Target, Immunity repressor: MTAPTTAEVLAHIDQLTAAGMTKQRICHLASIHPSQMSRYAQGLRAPAVDTASRILAITPDTTAPLPVLTEQTLAEEWPHMTSVLGIDGAVGRLANAYHLPARLVRARAVAAGLL

Starting nanobody (numbered sequentially, not by an antibody scheme): QVQLQESGGGLVQPGSSLRLSCAASGFSFKLYDMHWVRQAPGKGPEWVSSINDDGNITNYATSVKGRFSISRDNPSKTLYLQMNSLRPEDSAVYYCARSLFPGGPGNVDGLDYRGQGTQVTVSS

Here is the predicted structure of the unmutated complex.
């Protein structure tokens, strides 16, 4: 139910590096700048919920950058998905595919004027 | 700009294997369930197999269960059909299609087809 904490994110990064993944590669797969990674470790910034969720979705087998849900993709897919799945179904499918909390997907749909 | 491009078909002998591919572009592939449908000359389309968006739920037509295996790779936006123990009755043009519904024999007309298909011919 709750958003990932910075501590959980850092612990996961440690697990990935113990498995042989560089921090540079982790940043690439999660689409974050290396300076943000440093700021998380120093306690100077908490990762945004979508960033934290992407980092937590990385495994040692991840070979390509995880997808980021853009406002354009959300707007392009929302009408068809909601007409077929309903609002809750569309939110659930987007949340799962983009590794986001359902509440964040819903909030972004509201902010985009789609809900 | 939704595109689906099937490939991997060919002429093979009975008992052979083939692996079909479906390259997707112009849409968010990971959001959609995917299907294989085949059509032999003079016959209506026949649903073959489906796979959900995550890839963890698969379904097969009775005629292909145990011989065909559907899979997908969401990062490369590619759908696959591994066809083993091919029989002459498997000869058809194979199409991939997308949907937001689980597939089945009754749903072929509601699927979103965009490609020209790939021909599979099994003959001795």
């Amino acid at each position: 139910m709750t958003a990932p904490t910075t501590a959980e994110v850092l612990a996961h990064i440690d697990q990935l590096t113990a498995a042989g993944m560089t921090k540079q590669r982790i940043c690439h797969l999660a689409s974050i700048h290396p300076s943000q990674m440093s700021r998380y470790a120093q306690g100077l910034r908490a990762p945004a919920v979508d960033t934290a969720s992407r980092i937590l979705a990385i495994t040692p087998d991840t070979t390509a950058p995880l997808p980021v849900l853009t406002e354009q993709t959300l707007a392009e897919e929302w009408p068809h998905m909601t007409s077929v799945l309903g609002i809750d179904g569309a939110v659930g499918r987007l949340a799962n595919a983009y590794h986001l909390p359902a509440r964040l997907v819903r909030a972004r749909a509201v902010a985009a004027g789609l809900l | 700009q939704v595109q689906l491009q099937e490939s991997g078909g060919g002429l093979v002998q009975p008992g052979s294997s083939l692996r079909l591919s479906c390259a997707a572009s112009g849409f968010s592939f990971k959001l959609y369930d995917m299907h294989w449908v085949r059509q032999a000359p003079g016959k209506g389309p026949e649903w073959v197999s489906s796979i959900n968006d995550d890839g963890n739920i698969t379904n097969y037509a009775t005629s292909v269960k145990g011989r065909f295996s559907i899979s997908r790779d969401n990062p490369s936006k590619t759908l696959y059909l591994q066809m083993n123990s091919l029989r002459p009755e498997d000869s058809a043009v194979y199409y991939c299609a997308r949907s937001l519904f689980p597939g089945g024999p009754g749903n072929v007309d509601g699927l979103d087809y965009r490609g020209q298909g790939t021909q599979v011919t099994v003959s001795s």

All structures and binding outcomes below are computational predictions, and none was measured.

## Mutant 1: F27L/L31N/Y32F

F27L/L31N/Y32F was predicted to be deleterious relative to the starting design. In the original CDR1, L31 lay against target E77, L94 and Y98 and made a backbone hydrogen bond to R93. Binder Y32 hydrogen-bonded to target E77 and rested on H80, while F27 only grazed E77. The mutant could not be placed reliably. Losing the nonpolar leucine or the tyrosine hydroxyl may have contributed, but the effects were not separated.

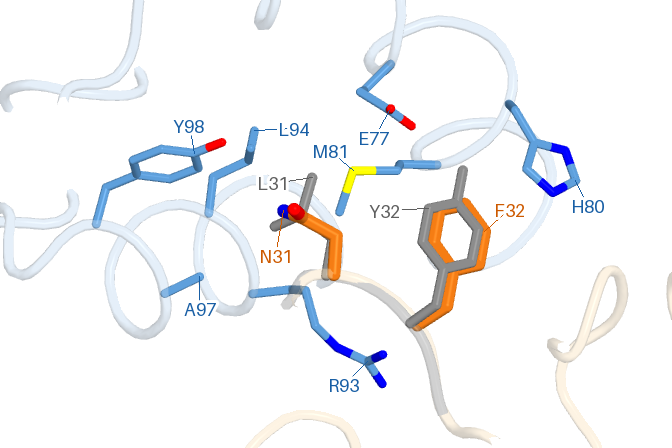
L31N/Y32F overlaid on the earlier pose, with old side chains gray, new ones orange and target residues, including E77, H80 and Y98, blue. In every panel, a dashed line is a polar contact in that particular model; a bond that most other predictions lack is treated as absent in the text.

## Mutant 2: L31W

L31W was also inferior to the starting design by the score. No dependable binding mode emerged. The indole was probably too large for the space that leucine occupied among target E77, L94 and Y98, suggesting that hydrophobicity alone was insufficient there.

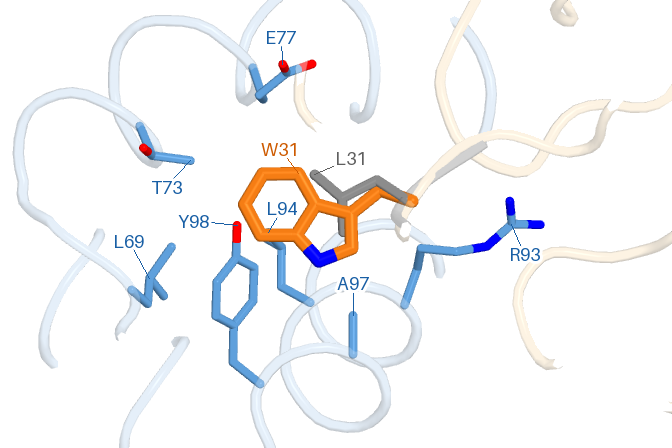
L31W overlaid on the earlier pose, near target E77, L94 and Y98.

## Mutant 3: K30I

K30I was strongly favored by the calculation and became the best design so far. In CDR1, lysine had contacted only target Y98, whereas isoleucine reached P67 and A97 as well. A branched hydrocarbon plausibly suited this largely nonpolar patch better than a flexible, charged chain. Elsewhere, binder S28 exchanged a hydrogen bond to target E77 for one to Y98, and binder P75 gained contact with target A64.

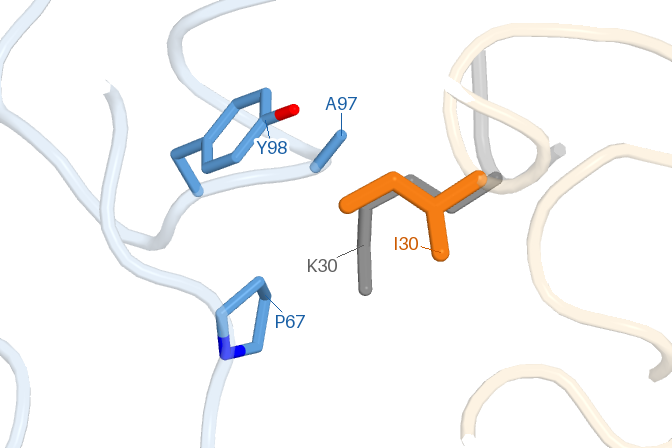
K30I beside target P67, A97 and Y98.

## Mutant 4: Y32R

When Y32R was added to the K30I design, the modelled interface deteriorated sharply. Tyrosine had hydrogen-bonded to target E77 and leaned on H80, but the arginine mutant had no reliable placement. Although arginine can pair with glutamate, its charge apparently could not substitute for the aromatic ring.

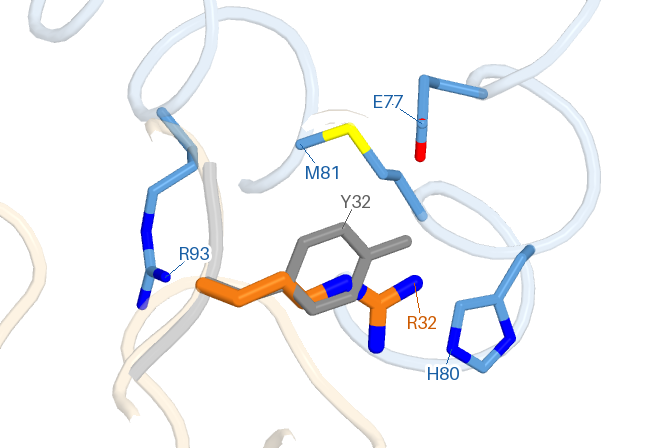
Y32R superimposed on the earlier pose, with target E77, H80 and R93.

## Mutant 5: F27L/D33K/L100I

F27L/D33K/L100I was far inferior to the K30I design by the score. Binder D33 had formed a salt bridge with target R93, whereas neither K33 nor L27 made a persistent contact. In CDR3, I100 still met target M81, V84 and L85 but lacked leucine's backbone hydrogen bond to R93. The binder shifted, rearranging its S28 hydrogen bonds and losing the packing of its D53 against R93. Repulsion between K33 and that arginine was a possible cause, though it was not isolated.

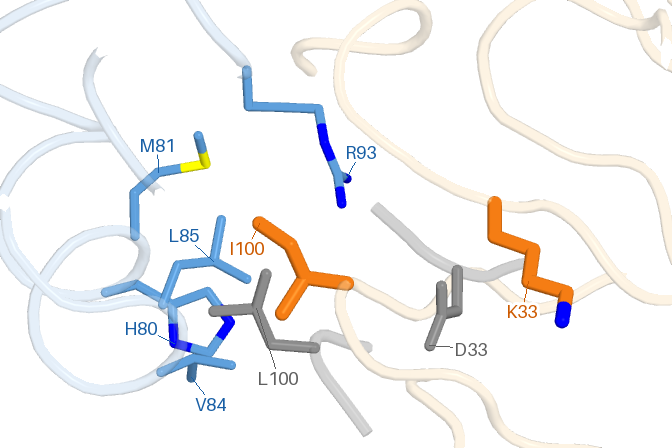
L100I and D33K with target M81, V84, L85 and R93.

## Mutant 6: Y32N/D54A

The calculation strongly disfavored Y32N/D54A against the K30I design. The mutations removed the binder ring that engaged target E77 and H80, together with the CDR2 carboxylate that hydrogen-bonded to target N96. The resulting complex was too uncertain to interpret, and either loss could have mattered.

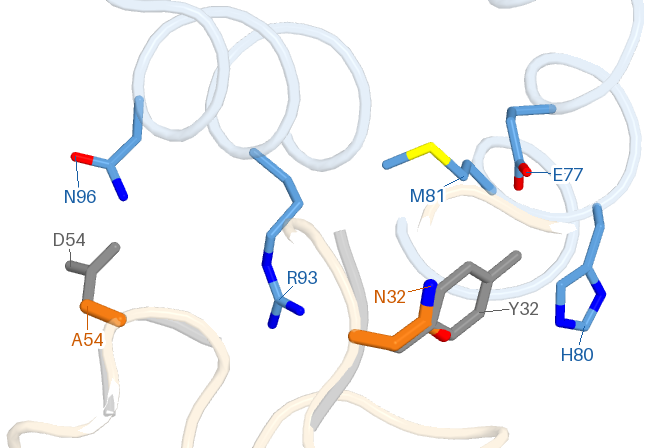
Y32N/D54A overlaid on the earlier pose, near target E77, H80 and N96.

## Mutant 7: S28A/D53Y/D109G

S28A/D53Y/D109G was predicted to be beneficial and was carried forward with K30I. In CDR2, Y53 gave up aspartate's salt bridge to target R93 but lay across R93, N96 and A97 and hydrogen-bonded to N96. Binder A28 kept the packing and backbone hydrogen bond with target E77, while losing serine's bond to Y98. Binder position 109 had no lasting contact before or after, and L100 gained contact with target H80. The broader tyrosine surface was a plausible source of the gain, but no mutation was tested alone.

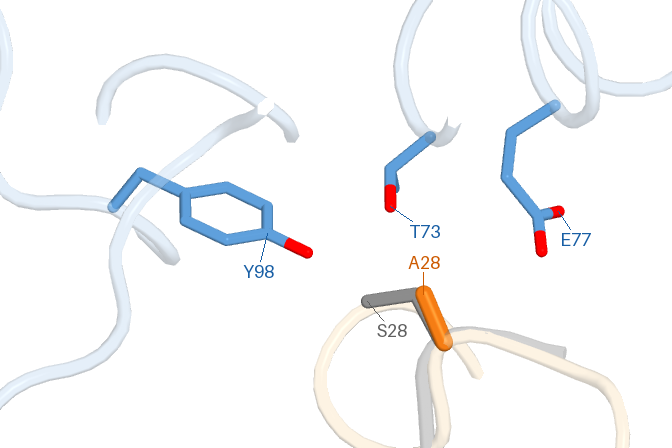
S28A beside target T73, E77 and Y98.

## Mutant 8: L100D

L100D was disfavored relative to mutant 7, the best design so far. Leucine had covered target H80, M81, V84, L85 and R93, whereas aspartate only brushed H80 and V84. Burying a carboxylate on this mostly nonpolar surface would probably be costly. New contacts from binder F101 to target H80 and R93 did not make up the difference.

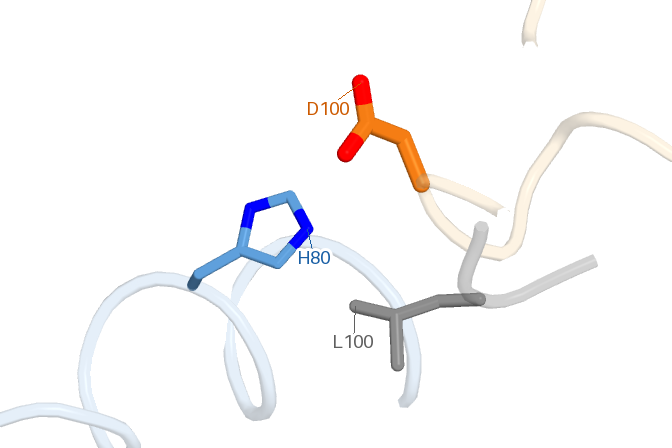
L100D near target H80, with the old binder overlaid on the new pose.

## Mutant 9: I30H/L31F/Y53D

Compared with mutant 7, I30H/L31F/Y53D was predicted to be highly deleterious. It put a more polar residue where I30 had met target P67, A97 and Y98, enlarged the residue facing target M81 and L94, and removed the ring lying over N96 and A97. No trustworthy pose remained, so the contacts could not show which change mattered most.

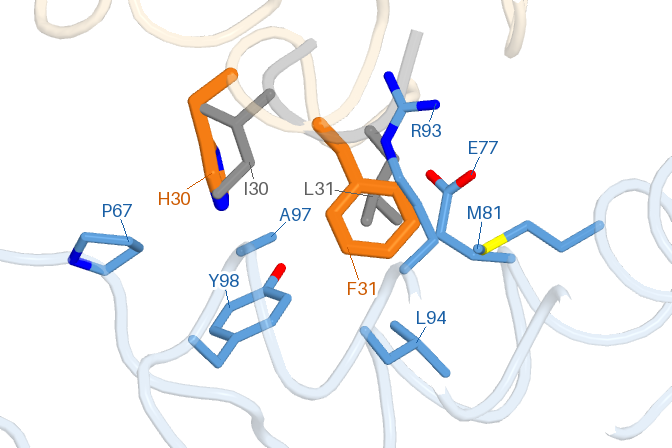
L31F and I30H with target P67, M81, L94, A97 and Y98.

## Mutant 10: Y32W

Y32W was predicted to be roughly neutral, and mutant 7 remained the best design so far. Tryptophan preserved the hydrogen bond to target E77 and the contact with H80, although tyrosine's additional packing against E77 was lost. Both side chains combine an aromatic face with a hydrogen-bond donor, which may explain their similar performance.

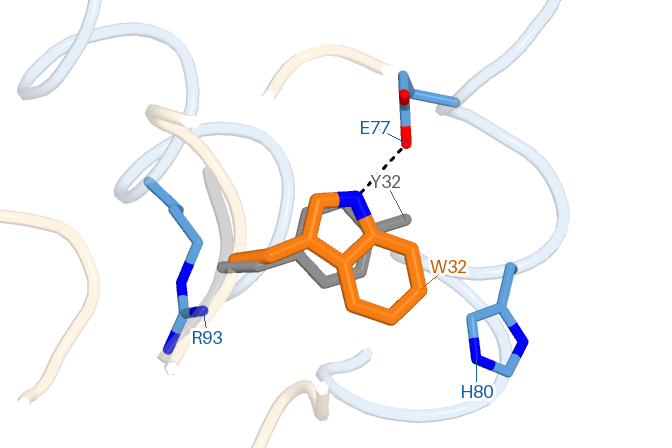
Y32W beside target E77, H80 and R93.

## Mutant 11: A28V/Y53F/L100W

With A28V/Y53F/L100W, the modelled interface deteriorated markedly from that of mutant 7. Binder V28 touched target T73 and E77 but lost the backbone hydrogen bond to E77, and F53 lost the hydrogen bond to target N96. Binder W100 retained most of leucine's contacts and hydrogen-bonded to target H80 and, through a backbone bond, R93. However, binder L31 no longer packed against R93, nor Y32 against E77 and H80. The larger side chains may have unseated CDR1.

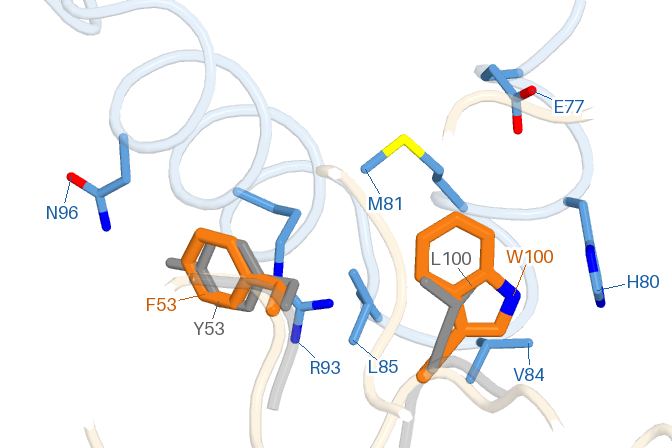
L100W and Y53F with target H80, M81, V84, R93 and N96.

## Mutant 12: F27V/Y53F/L100H

By the score, F27V/Y53F/L100H was greatly inferior to mutant 7. Binder H100 contacted and hydrogen-bonded to target H80 but abandoned M81, V84, L85 and R93. Binder F53 again lacked the bond to target N96, while V27, like phenylalanine, only skimmed E77. A new polar contact apparently could not offset the combined loss of nonpolar coverage and the tyrosine hydroxyl.

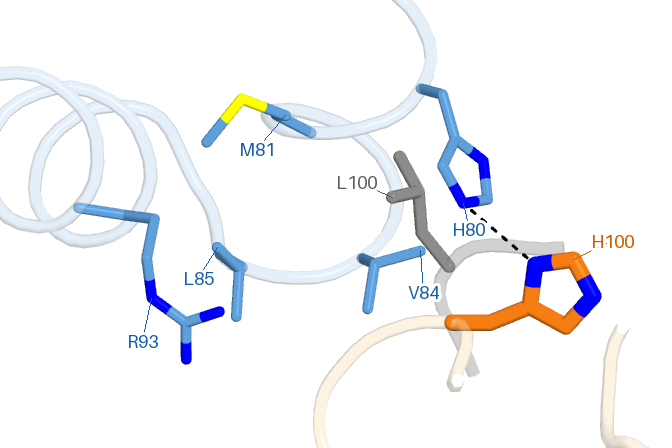
L100H with target H80, M81, V84, L85 and R93.

## Mutant 13: L31R

L31R was heavily disfavored by the calculation relative to mutant 7. Leucine had nestled among target E77, M81, R93, L94 and Y98, and its replacement left the binder's position uncertain. A long, charged side chain probably fitted poorly in this partly hydrophobic site, particularly next to target R93.

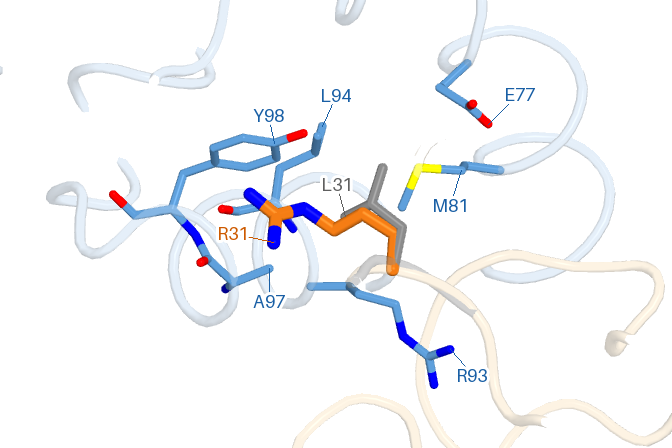
L31R superimposed on the earlier pose, among target E77, M81, R93, L94 and Y98.

## Mutant 14: L31Y/Y53H

L31Y/Y53H was predicted to be severely deleterious in the mutant 7 background. No credible docking arrangement was obtained. Tyrosine may have crowded the leucine site near target M81 and L94, while the smaller histidine may have covered target R93, N96 and A97 less well than Y53. Their separate contributions were unresolved.

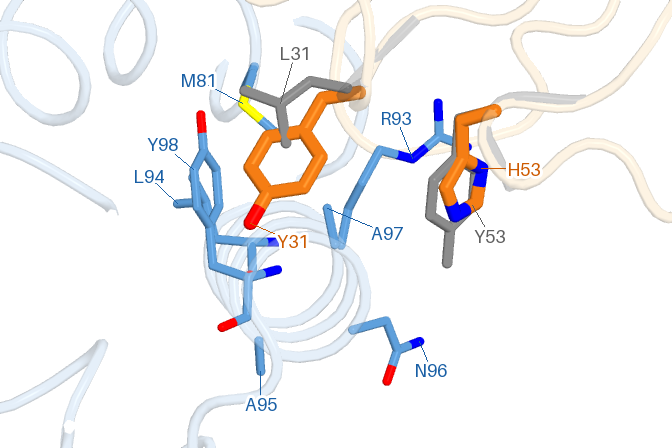
L31Y/Y53H overlaid on the earlier pose, near target M81, R93, L94 and N96.

## Mutant 15: F101I/L111M

F101I/L111M was superior to mutant 7 by the score, and both CDR3 mutations were retained. Binder F101 had lacked a stable contact, and I101 only grazed target V84. Neither residue at binder position 111 engaged the target consistently, and the salt bridge from binder D33 to target R93 disappeared. The contacts did not explain the improvement.

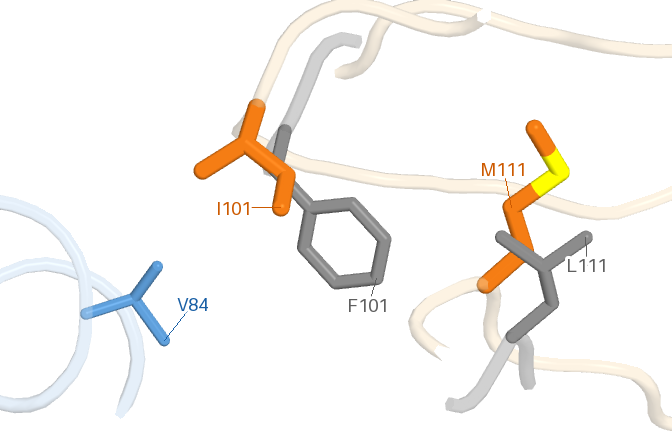
F101I/L111M with target V84.

## Mutant 16: L31F

Introducing L31F into mutant 15, now the best design so far, made the modelled interface deteriorate greatly. Leucine had fitted among target E77, M81, R93, L94 and Y98, but phenylalanine yielded no well-defined complex. As with tryptophan, a rigid ring seemed to have an unsuitable size or shape despite being hydrophobic.

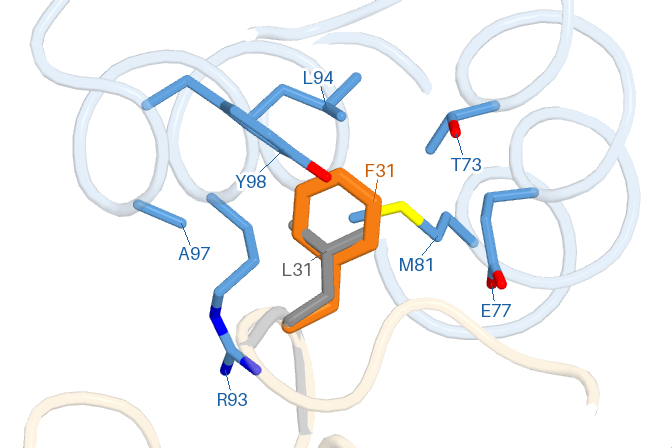
L31F superimposed on the earlier pose, among target E77, M81, L94 and Y98.

## Mutant 17: Y32N

The calculation disfavored Y32N relative to mutant 15, and the mutation was not kept. Tyrosine had hydrogen-bonded to target E77 and pressed against E77 and H80, whereas asparagine held no lasting contact. Although it can donate hydrogen bonds, asparagine was probably too short to reach E77 and offered no ring for H80.

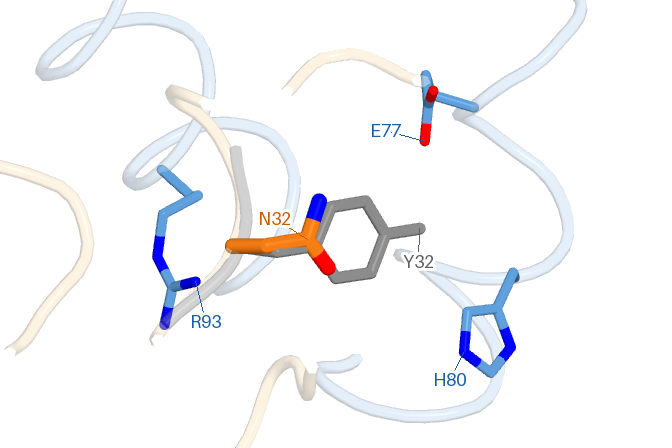
Y32N beside target E77, H80 and R93.

## Final design and predicted preferences

The best design overall was mutant 15, which carried S28A/K30I/D53Y/F101I/D109G/L111M. It was far superior to the starting design by the score, and its interface was predicted with confidence.

Final sequence: QVQLQESGGGLVQPGSSLRLSCAASGFAFILYDMHWVRQAPGKGPEWVSSINYDGNITNYATSVKGRFSISRDNPSKTLYLQMNSLRPEDSAVYYCARSLIPGGPGNVGGMDYRGQGTQVTVSS

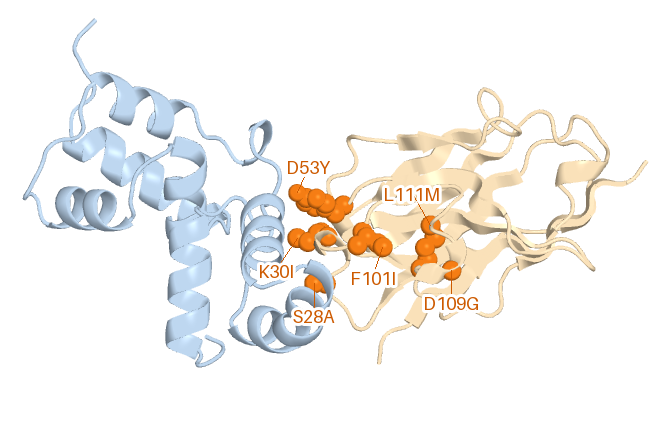
The final complex, with the target pale blue, the binder pale orange and side chains that differ from the start as orange spheres.

The predictions favored aliphatic side chains at binder positions 30, 31 and 100. Isoleucine at 30, against target P67, A97 and Y98, gave the clearest gain from a single mutation. Leucine was preferred at 31, among target E77, M81, R93, L94 and Y98, and at 100, over target H80, M81, V84 and L85.

Around these, the calculation favored aromatic residues able to donate a hydrogen bond: tyrosine or tryptophan at binder position 32, for target E77 and H80, and tyrosine at 53, for target R93, N96 and A97. A small residue at 28 preserved the backbone hydrogen bond to target E77. The evidence for positions 28 and 53 came only from combined mutations, and the final design needed neither original salt bridge to target R93.

The predictions argued against aromatic residues or arginine at binder position 31, arginine or asparagine at 32, and aspartate at 100. Asparagine at 31, lysine at 33, phenylalanine or histidine at 53, and isoleucine, histidine or tryptophan at 100 appeared only in disfavored combinations, so the case against each was less certain.